# A nanobody at the surface of a minor capsid protein

The starting design is a 125-residue nanobody that lies across the strands of its target, a minor capsid protein, mainly through its CDR3 loop.

Target sequence: MVEVISKPLNLEKIVTTIKQTGIPCFDMSIGRDEVYENKTFFIYIDDGELMPSLHANQYHKRFTLMFITRENSLFNELELIENLKLCRLIFDSSEVENGQLVNTEEKAIVRTYYFHQLIKIER

Starting nanobody: QVQLQESGGGLVQAGGSLRLSCAASGRSFRYLEFGWYRQAPGKEREFVATIDNSGSTDYADSVKGRFTISRDNAKNTVYLQMNSLKPEDTAVYYCAAKIGVGGVIKFLGNNFKYWGQGTQVTVSS

Computed backbone of the complex, before any changes:
């Protein structure tokens, strides 16, 4: 019989932490109006893949955060990464992609930050 | 986080039609952008079609007018309708996905994160 013994993520605290950047934060249900109204925003995805760990009684669960800006905005990414560590999210890597608002010439930058949560089990 | 499974491939005579399906599992289907890619033996994987989460589509020149990509958010499935098939369409066809942004941000690269296992399409002359 396998039991998960680690605490679940506190999504409210995570979103509050992200909003301390002064940047609006949405889940995957973000719609057209929010994208048009906000030139800079975050999207979080808490629907992450389970991955093995080197430790026999631990797994990793993916958490993904996307930063999207159509105005070349920046935020203090190291500060956010450290603050999310206090929410039990461990930073893995990031990447950047170019985007464009459809039917326009308006460019966007998409920065994606990959984190994991430790999932501890007991057999 | 997103698993993709293609089906509907097979052997078909030139001029015939096939419909490929890509079943996606995961609760984020309607927020995904999807694409179809294909790879013939000894060739690099090539772009065929994309559909974003608003339903806007794009196609490779070699398939325009013959292929149609579509999506059914209720069934978590993406389709590729292939008409007027030619022997040069013979390939393994792959479904691919990535996160879309409200249907209004188009990613300029082909950096898809999730890939299916592929389904073989063979067009005989």

Numbering is sequential along each chain and follows no antibody scheme. The structures are computed rather than measured, so every effect on binding is a prediction too.

In CDR3, the backbones of I104's predecessor V104, K106 and L108 hydrogen-bond to those of target V102, Q100 and N98. Binder I99, V101, I105 and F107 cover a hydrophobic patch that includes target M66, I68, L101 and V110. Salt bridges join binder K113 to target E95 and, in CDR1, binder R27 to target D47.

Each variant makes one substitution in the baseline, the best design so far, and is compared with it.

## CDR3 and the hydrophobic surface

What happens when V104I adds a carbon to this CDR3 side chain?

Result: The variant is predicted to bind better and becomes the baseline. Isoleucine keeps valine's contact with target V35 and its backbone hydrogen bond to target V102. It gives up target R32, while binder I105 loses target A108, so the contacts do not explain the gain.

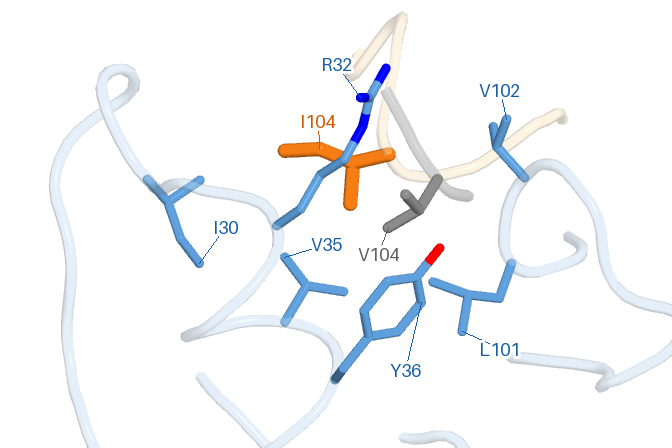
V104I near target R32, V35 and V102, with the old side chain gray, the new one orange and target residues blue. The close-ups each come from a single predicted structure, whose polar contacts are dashed; the text counts only contacts that most of the models share.

What does the shorter side chain of I99V do in CDR3?

Result: Predicted binding is about the same, and the baseline keeps I99. Isoleucine rests against target T64 and M66, whereas valine reaches only M66. Losing the threonine contact appears to cost little.

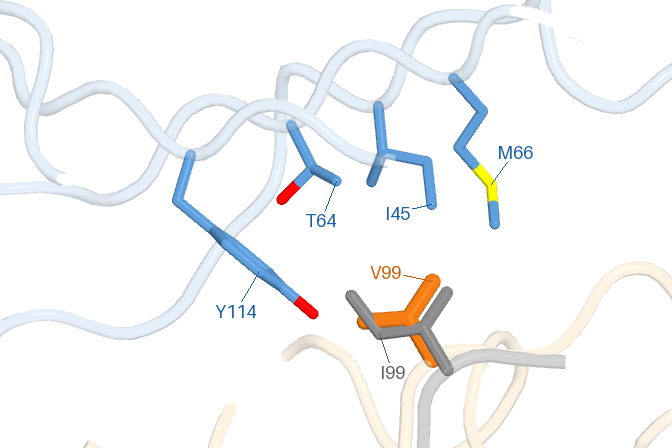
I99V beside target I45, T64 and M66.

How does I99L, which moves the side chain's branch point, compare?

Result: This variant is also predicted to bind about as well as the baseline, so I99 stays. Leucine retains target T64 and M66 and adds I45. The position seems to accept aliphatic side chains of several shapes.

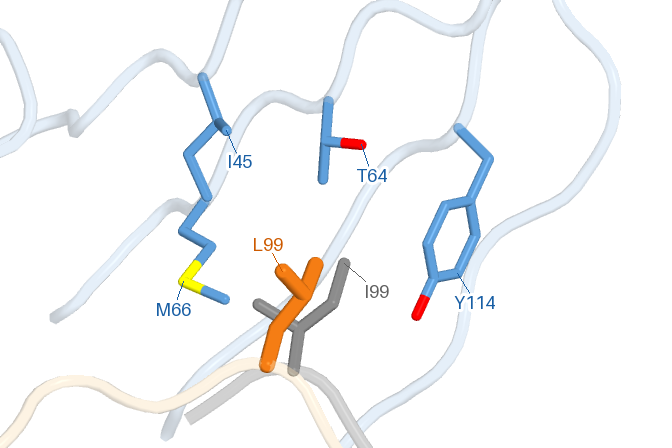
I99L with target I45, T64, M66 and Y114.

## The charged borders of the site

Does giving CDR1 an amide through G26N matter?

Result: The prediction is essentially unchanged, and G26 remains. Glycine only grazes target E49, while asparagine hydrogen-bonds to it. Binder R27 no longer rests against target D47, which may offset the new bond.

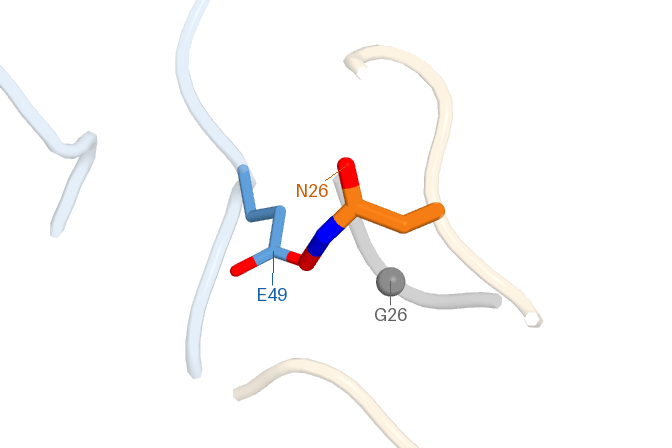
G26N near target E49, with the old binder laid onto the new pose.

What follows when K113L removes a charge near the end of CDR3?

Result: The nanobody is predicted to bind worse, and the substitution is dropped. In the baseline, lysine lies against target Y114, but leucine finds no stable partner. A shorter, uncharged side chain probably suits this spot near target E95 poorly.

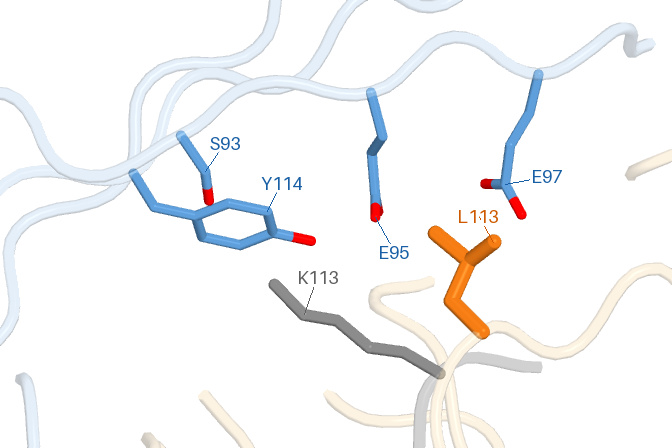
K113L with target E95, E97 and Y114.

And if the substitution is K113R?

Result: Arginine yields a design predicted to bind better, and it joins I104 in the baseline. It preserves lysine's contact with target Y114 and forms a salt bridge with target E95. Its broad, charged tip may gain enough there to outweigh sitting near the target's positive R62.

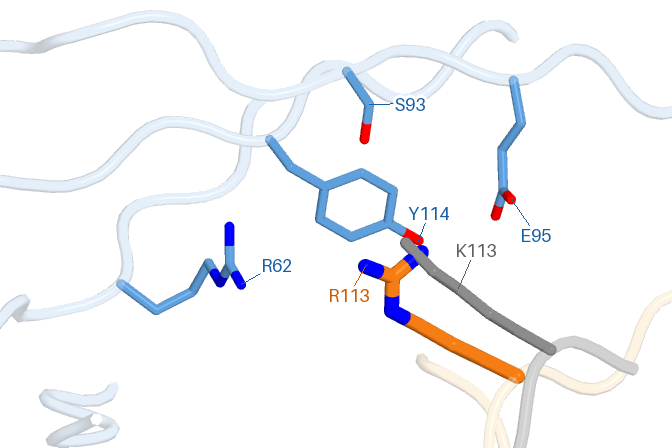
K113R among target R62, E95 and Y114.

## The middle of CDR3

How does the loop respond to the charge introduced by I105R?

Result: The variant is predicted to bind far worse, so I105 is retained. Isoleucine nestles against target I68, G99 and L101, and arginine loses that packing. The backbone hydrogen bonds also shift: target Q100 pairs with binder 105 instead of 106, and target V102 with binder 103 instead of 104. The loop may slip to keep a charge out of the hydrophobic patch.

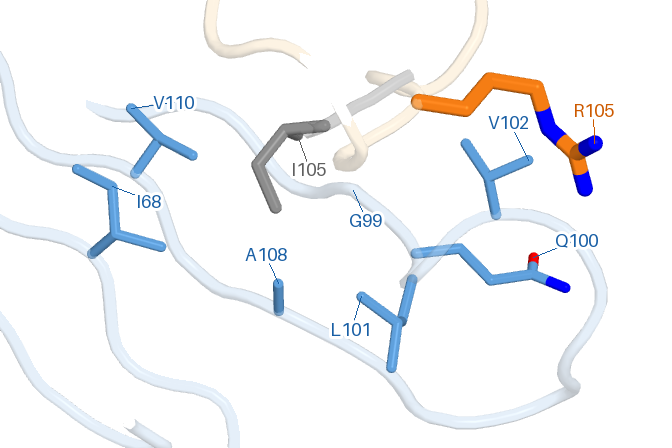
I105R near target I68, Q100, L101 and V102.

What does an aromatic ring do next door, in I104Y?

Result: It is predicted to bind worse, leaving I104 in place. Tyrosine keeps the contact with target V35 and the backbone bond to V102, and also reaches target G31 and R32. Elsewhere, binder Y114 gains a hydrogen bond to target E49, but binder Y31 loses target D47 and binder R113 loses its salt bridge to target E95. Fitting the ring may disturb the wider interface.

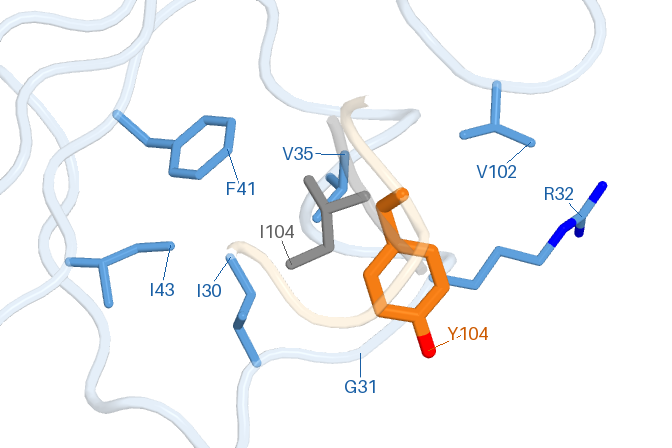
I104Y beside target G31, R32, V35 and V102.

What is the effect of G100F, earlier in the loop?

Result: Predicted binding is far worse, and the baseline stands. Glycine makes only glancing contact with target M28. With phenylalanine, the nanobody cannot be placed reliably on the target, so its contacts are unknown. The loop may need glycine's small size or backbone freedom.

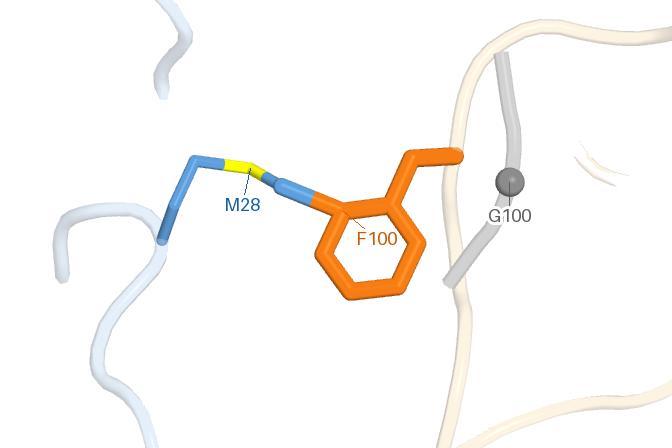
G100F with target M28.

## CDR1 and the flanks of CDR3

How does CDR1 fare with the extra positive charge of S28R?

Result: This design is predicted to bind worse and is set aside. Serine just brushes target D47, whereas arginine forms salt bridges with target D47 and E49 and a hydrogen bond to T64. It also presses against target R62. That repulsion, together with the cost of stripping water from charged groups, may outweigh the new bonds.

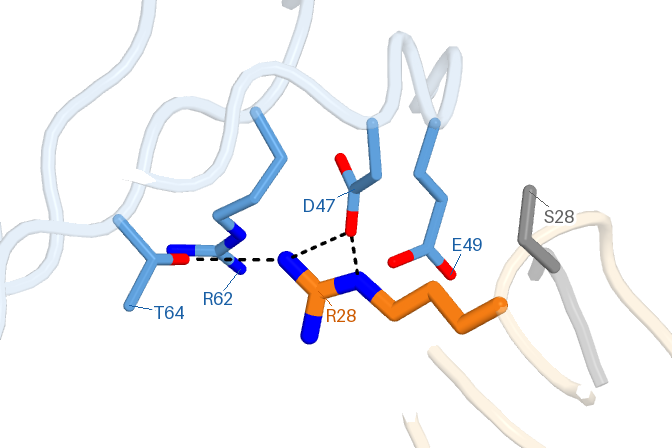
S28R among target D47, E49, R62 and T64.

What comes of R113W, near the end of CDR3?

Result: The tryptophan variant is predicted to bind far worse, so R113 stays. Arginine engages target E95 and Y114, but the variant has no dependable modelled position. Taken with the leucine variant, this suggests that a long, positive side chain fits here better than a hydrophobic one.

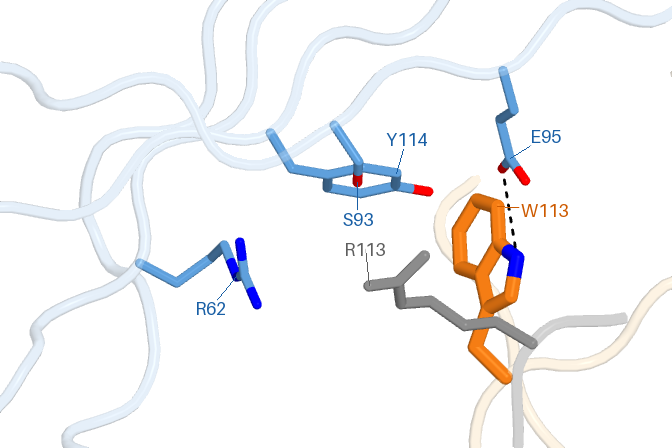
R113W near target R62, E95 and Y114.

What difference does a single methyl group make to CDR3 in G100A?

Result: Even alanine makes predicted binding far worse, and glycine is kept. Both residues hardly meet target M28. However, binder I105 loses target I68 and G99, and binder F107 loses target E97. New contacts from binder Q1, V101 and I104 to target M51, I43 and G31, respectively, apparently do not compensate. Glycine probably permits the loop shape that seats its neighbors.

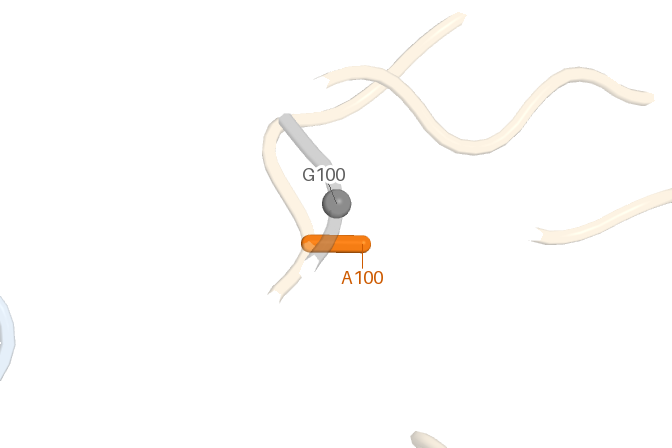
G100A, with no target residue close enough to be drawn.

Back in CDR1, how does G26H perform?

Result: It is predicted to bind worse and is not carried forward. Glycine's faint contact with target E49 disappears, and histidine settles on nothing else. The backbone of binder G103 gains a hydrogen bond to target R32, while binder Y31 loses target D47. The ring may unsettle CDR1 without supplying a bond as asparagine does.

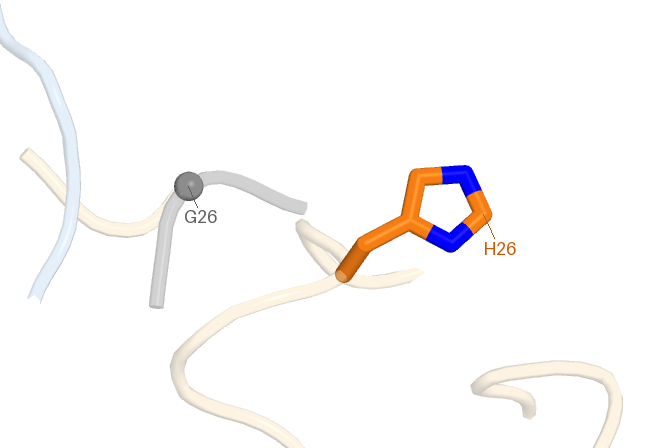
G26H, with the old binder laid onto the new pose and no target residue near enough to draw.

## The central patch and its rim

What happens when F107K trades a CDR3 ring for a charged chain?

Result: Binding is predicted to be worse, so F107 remains. Lysine touches target E97 and V110 just as phenylalanine does, but forms no salt bridge with E97, and binder I105 loses target G99. A flat, nonpolar ring probably covers this surface more effectively.

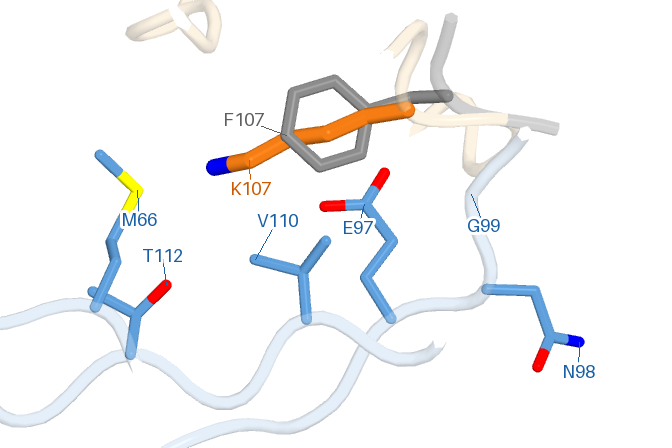
F107K beside target E97, G99 and V110.

How does lengthening a CDR3 side chain through V101L turn out?

Result: The variant is predicted to bind better and becomes the baseline, with I104 and R113 carried along. In the preceding baseline, valine contacts only target M66, while leucine extends to target I68 and V110 as well. Its added reach likely fills the hydrophobic patch more completely.

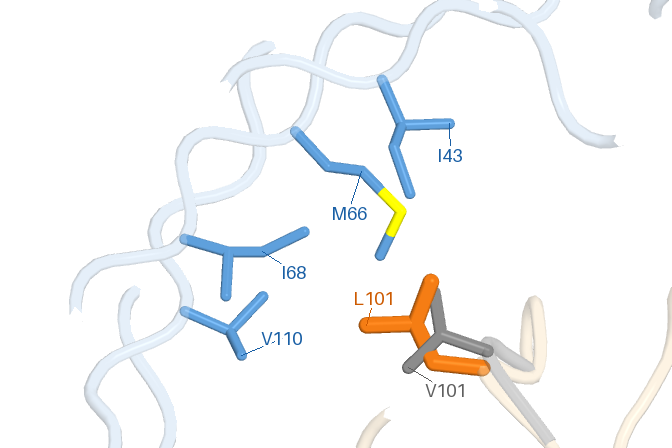
V101L with target I43, M66, I68 and V110.

What does the smaller side chain of Y31N do in CDR1?

Result: Predicted binding hardly changes, and Y31 is kept. Tyrosine leans on target M28, which asparagine scarcely reaches. Binder R27 also loses its hydrogen bond to the backbone of target G48, and binder I99 loses target I45. These contacts seem dispensable in this setting.

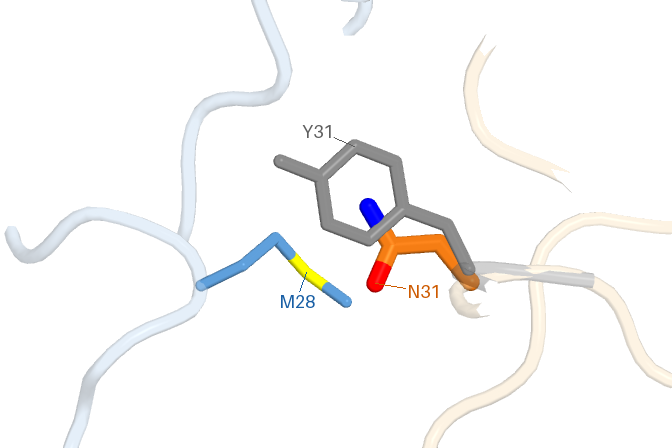
Y31N next to target M28.

What about K98H, at the start of CDR3?

Result: With histidine the nanobody is predicted to bind worse, so K98 stays. Lysine forms a salt bridge with target E97, which the shorter, mostly neutral histidine only skims. Binder I104 also loses target I30. New hydrogen bonds from binder S28 to target E49 and a salt bridge from binder R30 to target D47 do not appear to repay these losses.

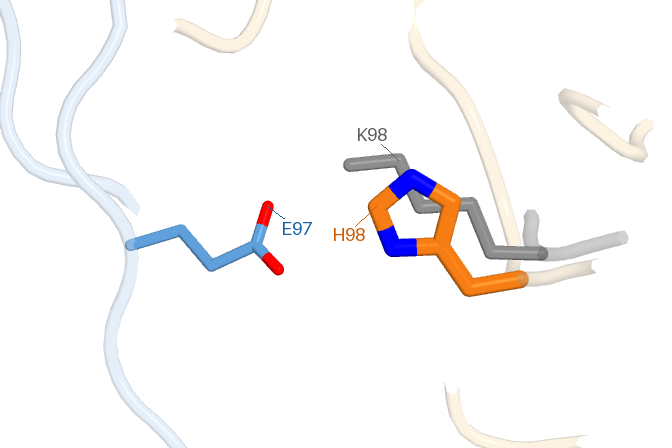
K98H next to target E97.

How does CDR3 take the larger hydrophobic side chain of I105F?

Result: The design is predicted to bind far worse, and I105 is retained. Phenylalanine keeps isoleucine's contacts with target I68, G99 and Q100 and adds target L101, A108 and V110. Binder I104 and F107 gain contacts too. Yet binder K98 loses its salt bridge to target E97, binder R27 its hydrogen bond to target G48, and binder I99 its contact with target T64. The ring may fit only by displacing other parts of the nanobody.

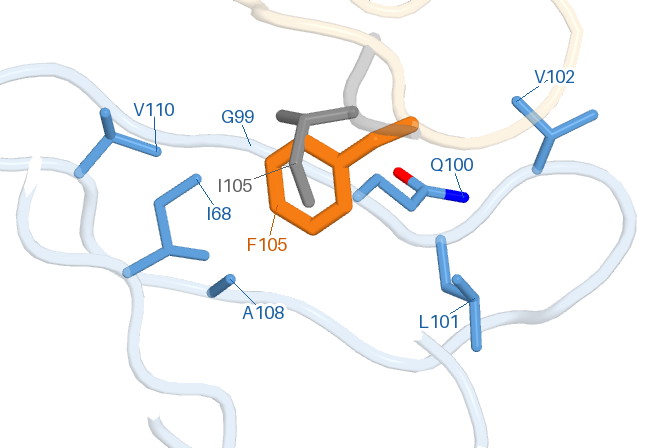
I105F among target I68, G99, Q100, L101, A108 and V110.

## The interface as a whole

The best design overall combines V101L, V104I and K113R. It is predicted to bind far better than the starting nanobody, and its interface is modelled with confidence.

Final nanobody: QVQLQESGGGLVQAGGSLRLSCAASGRSFRYLEFGWYRQAPGKEREFVATIDNSGSTDYADSVKGRFTISRDNAKNTVYLQMNSLKPEDTAVYYCAAKIGLGGIIKFLGNNFRYWGQGTQVTVSS

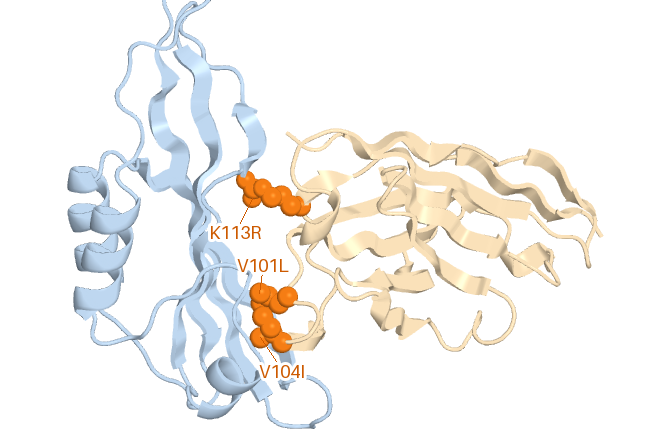
The whole final complex, with the target pale blue, the binder pale orange and the side chains that differ from the start as orange spheres.

The predictions favor a CDR3 whose backbone at 104, 106 and 108 pairs with target V102, Q100 and N98, while well-sized hydrophobic side chains cover the adjoining surface. In the binder, that means leucine at 101 against target M66, I68 and V110, isoleucine at 104 against target I30 and V35, isoleucine at 105 against target I68, and phenylalanine at 107 against target V110. Binder position 99 accepts isoleucine, valine or leucine, whereas 100 fares much better as glycine.

At the rim, the predictions favor long, positive side chains: binder K98 facing target E97, and binder R113 against target Y114. The arginine's salt bridge to target E95 appears when it is introduced but is absent from the final model, so that bond is less certain. None of the CDR1 substitutions tried improves predicted binding.

The changes to avoid are a side chain at binder 100, aromatic bulk at 104 or 105, positive charge at 28, 105 or 107, histidine at 26, and loss of charge at 98 or 113. Extra contacts alone are a poor guide, since a larger side chain can touch more of this target while the nanobody as a whole is predicted to bind worse.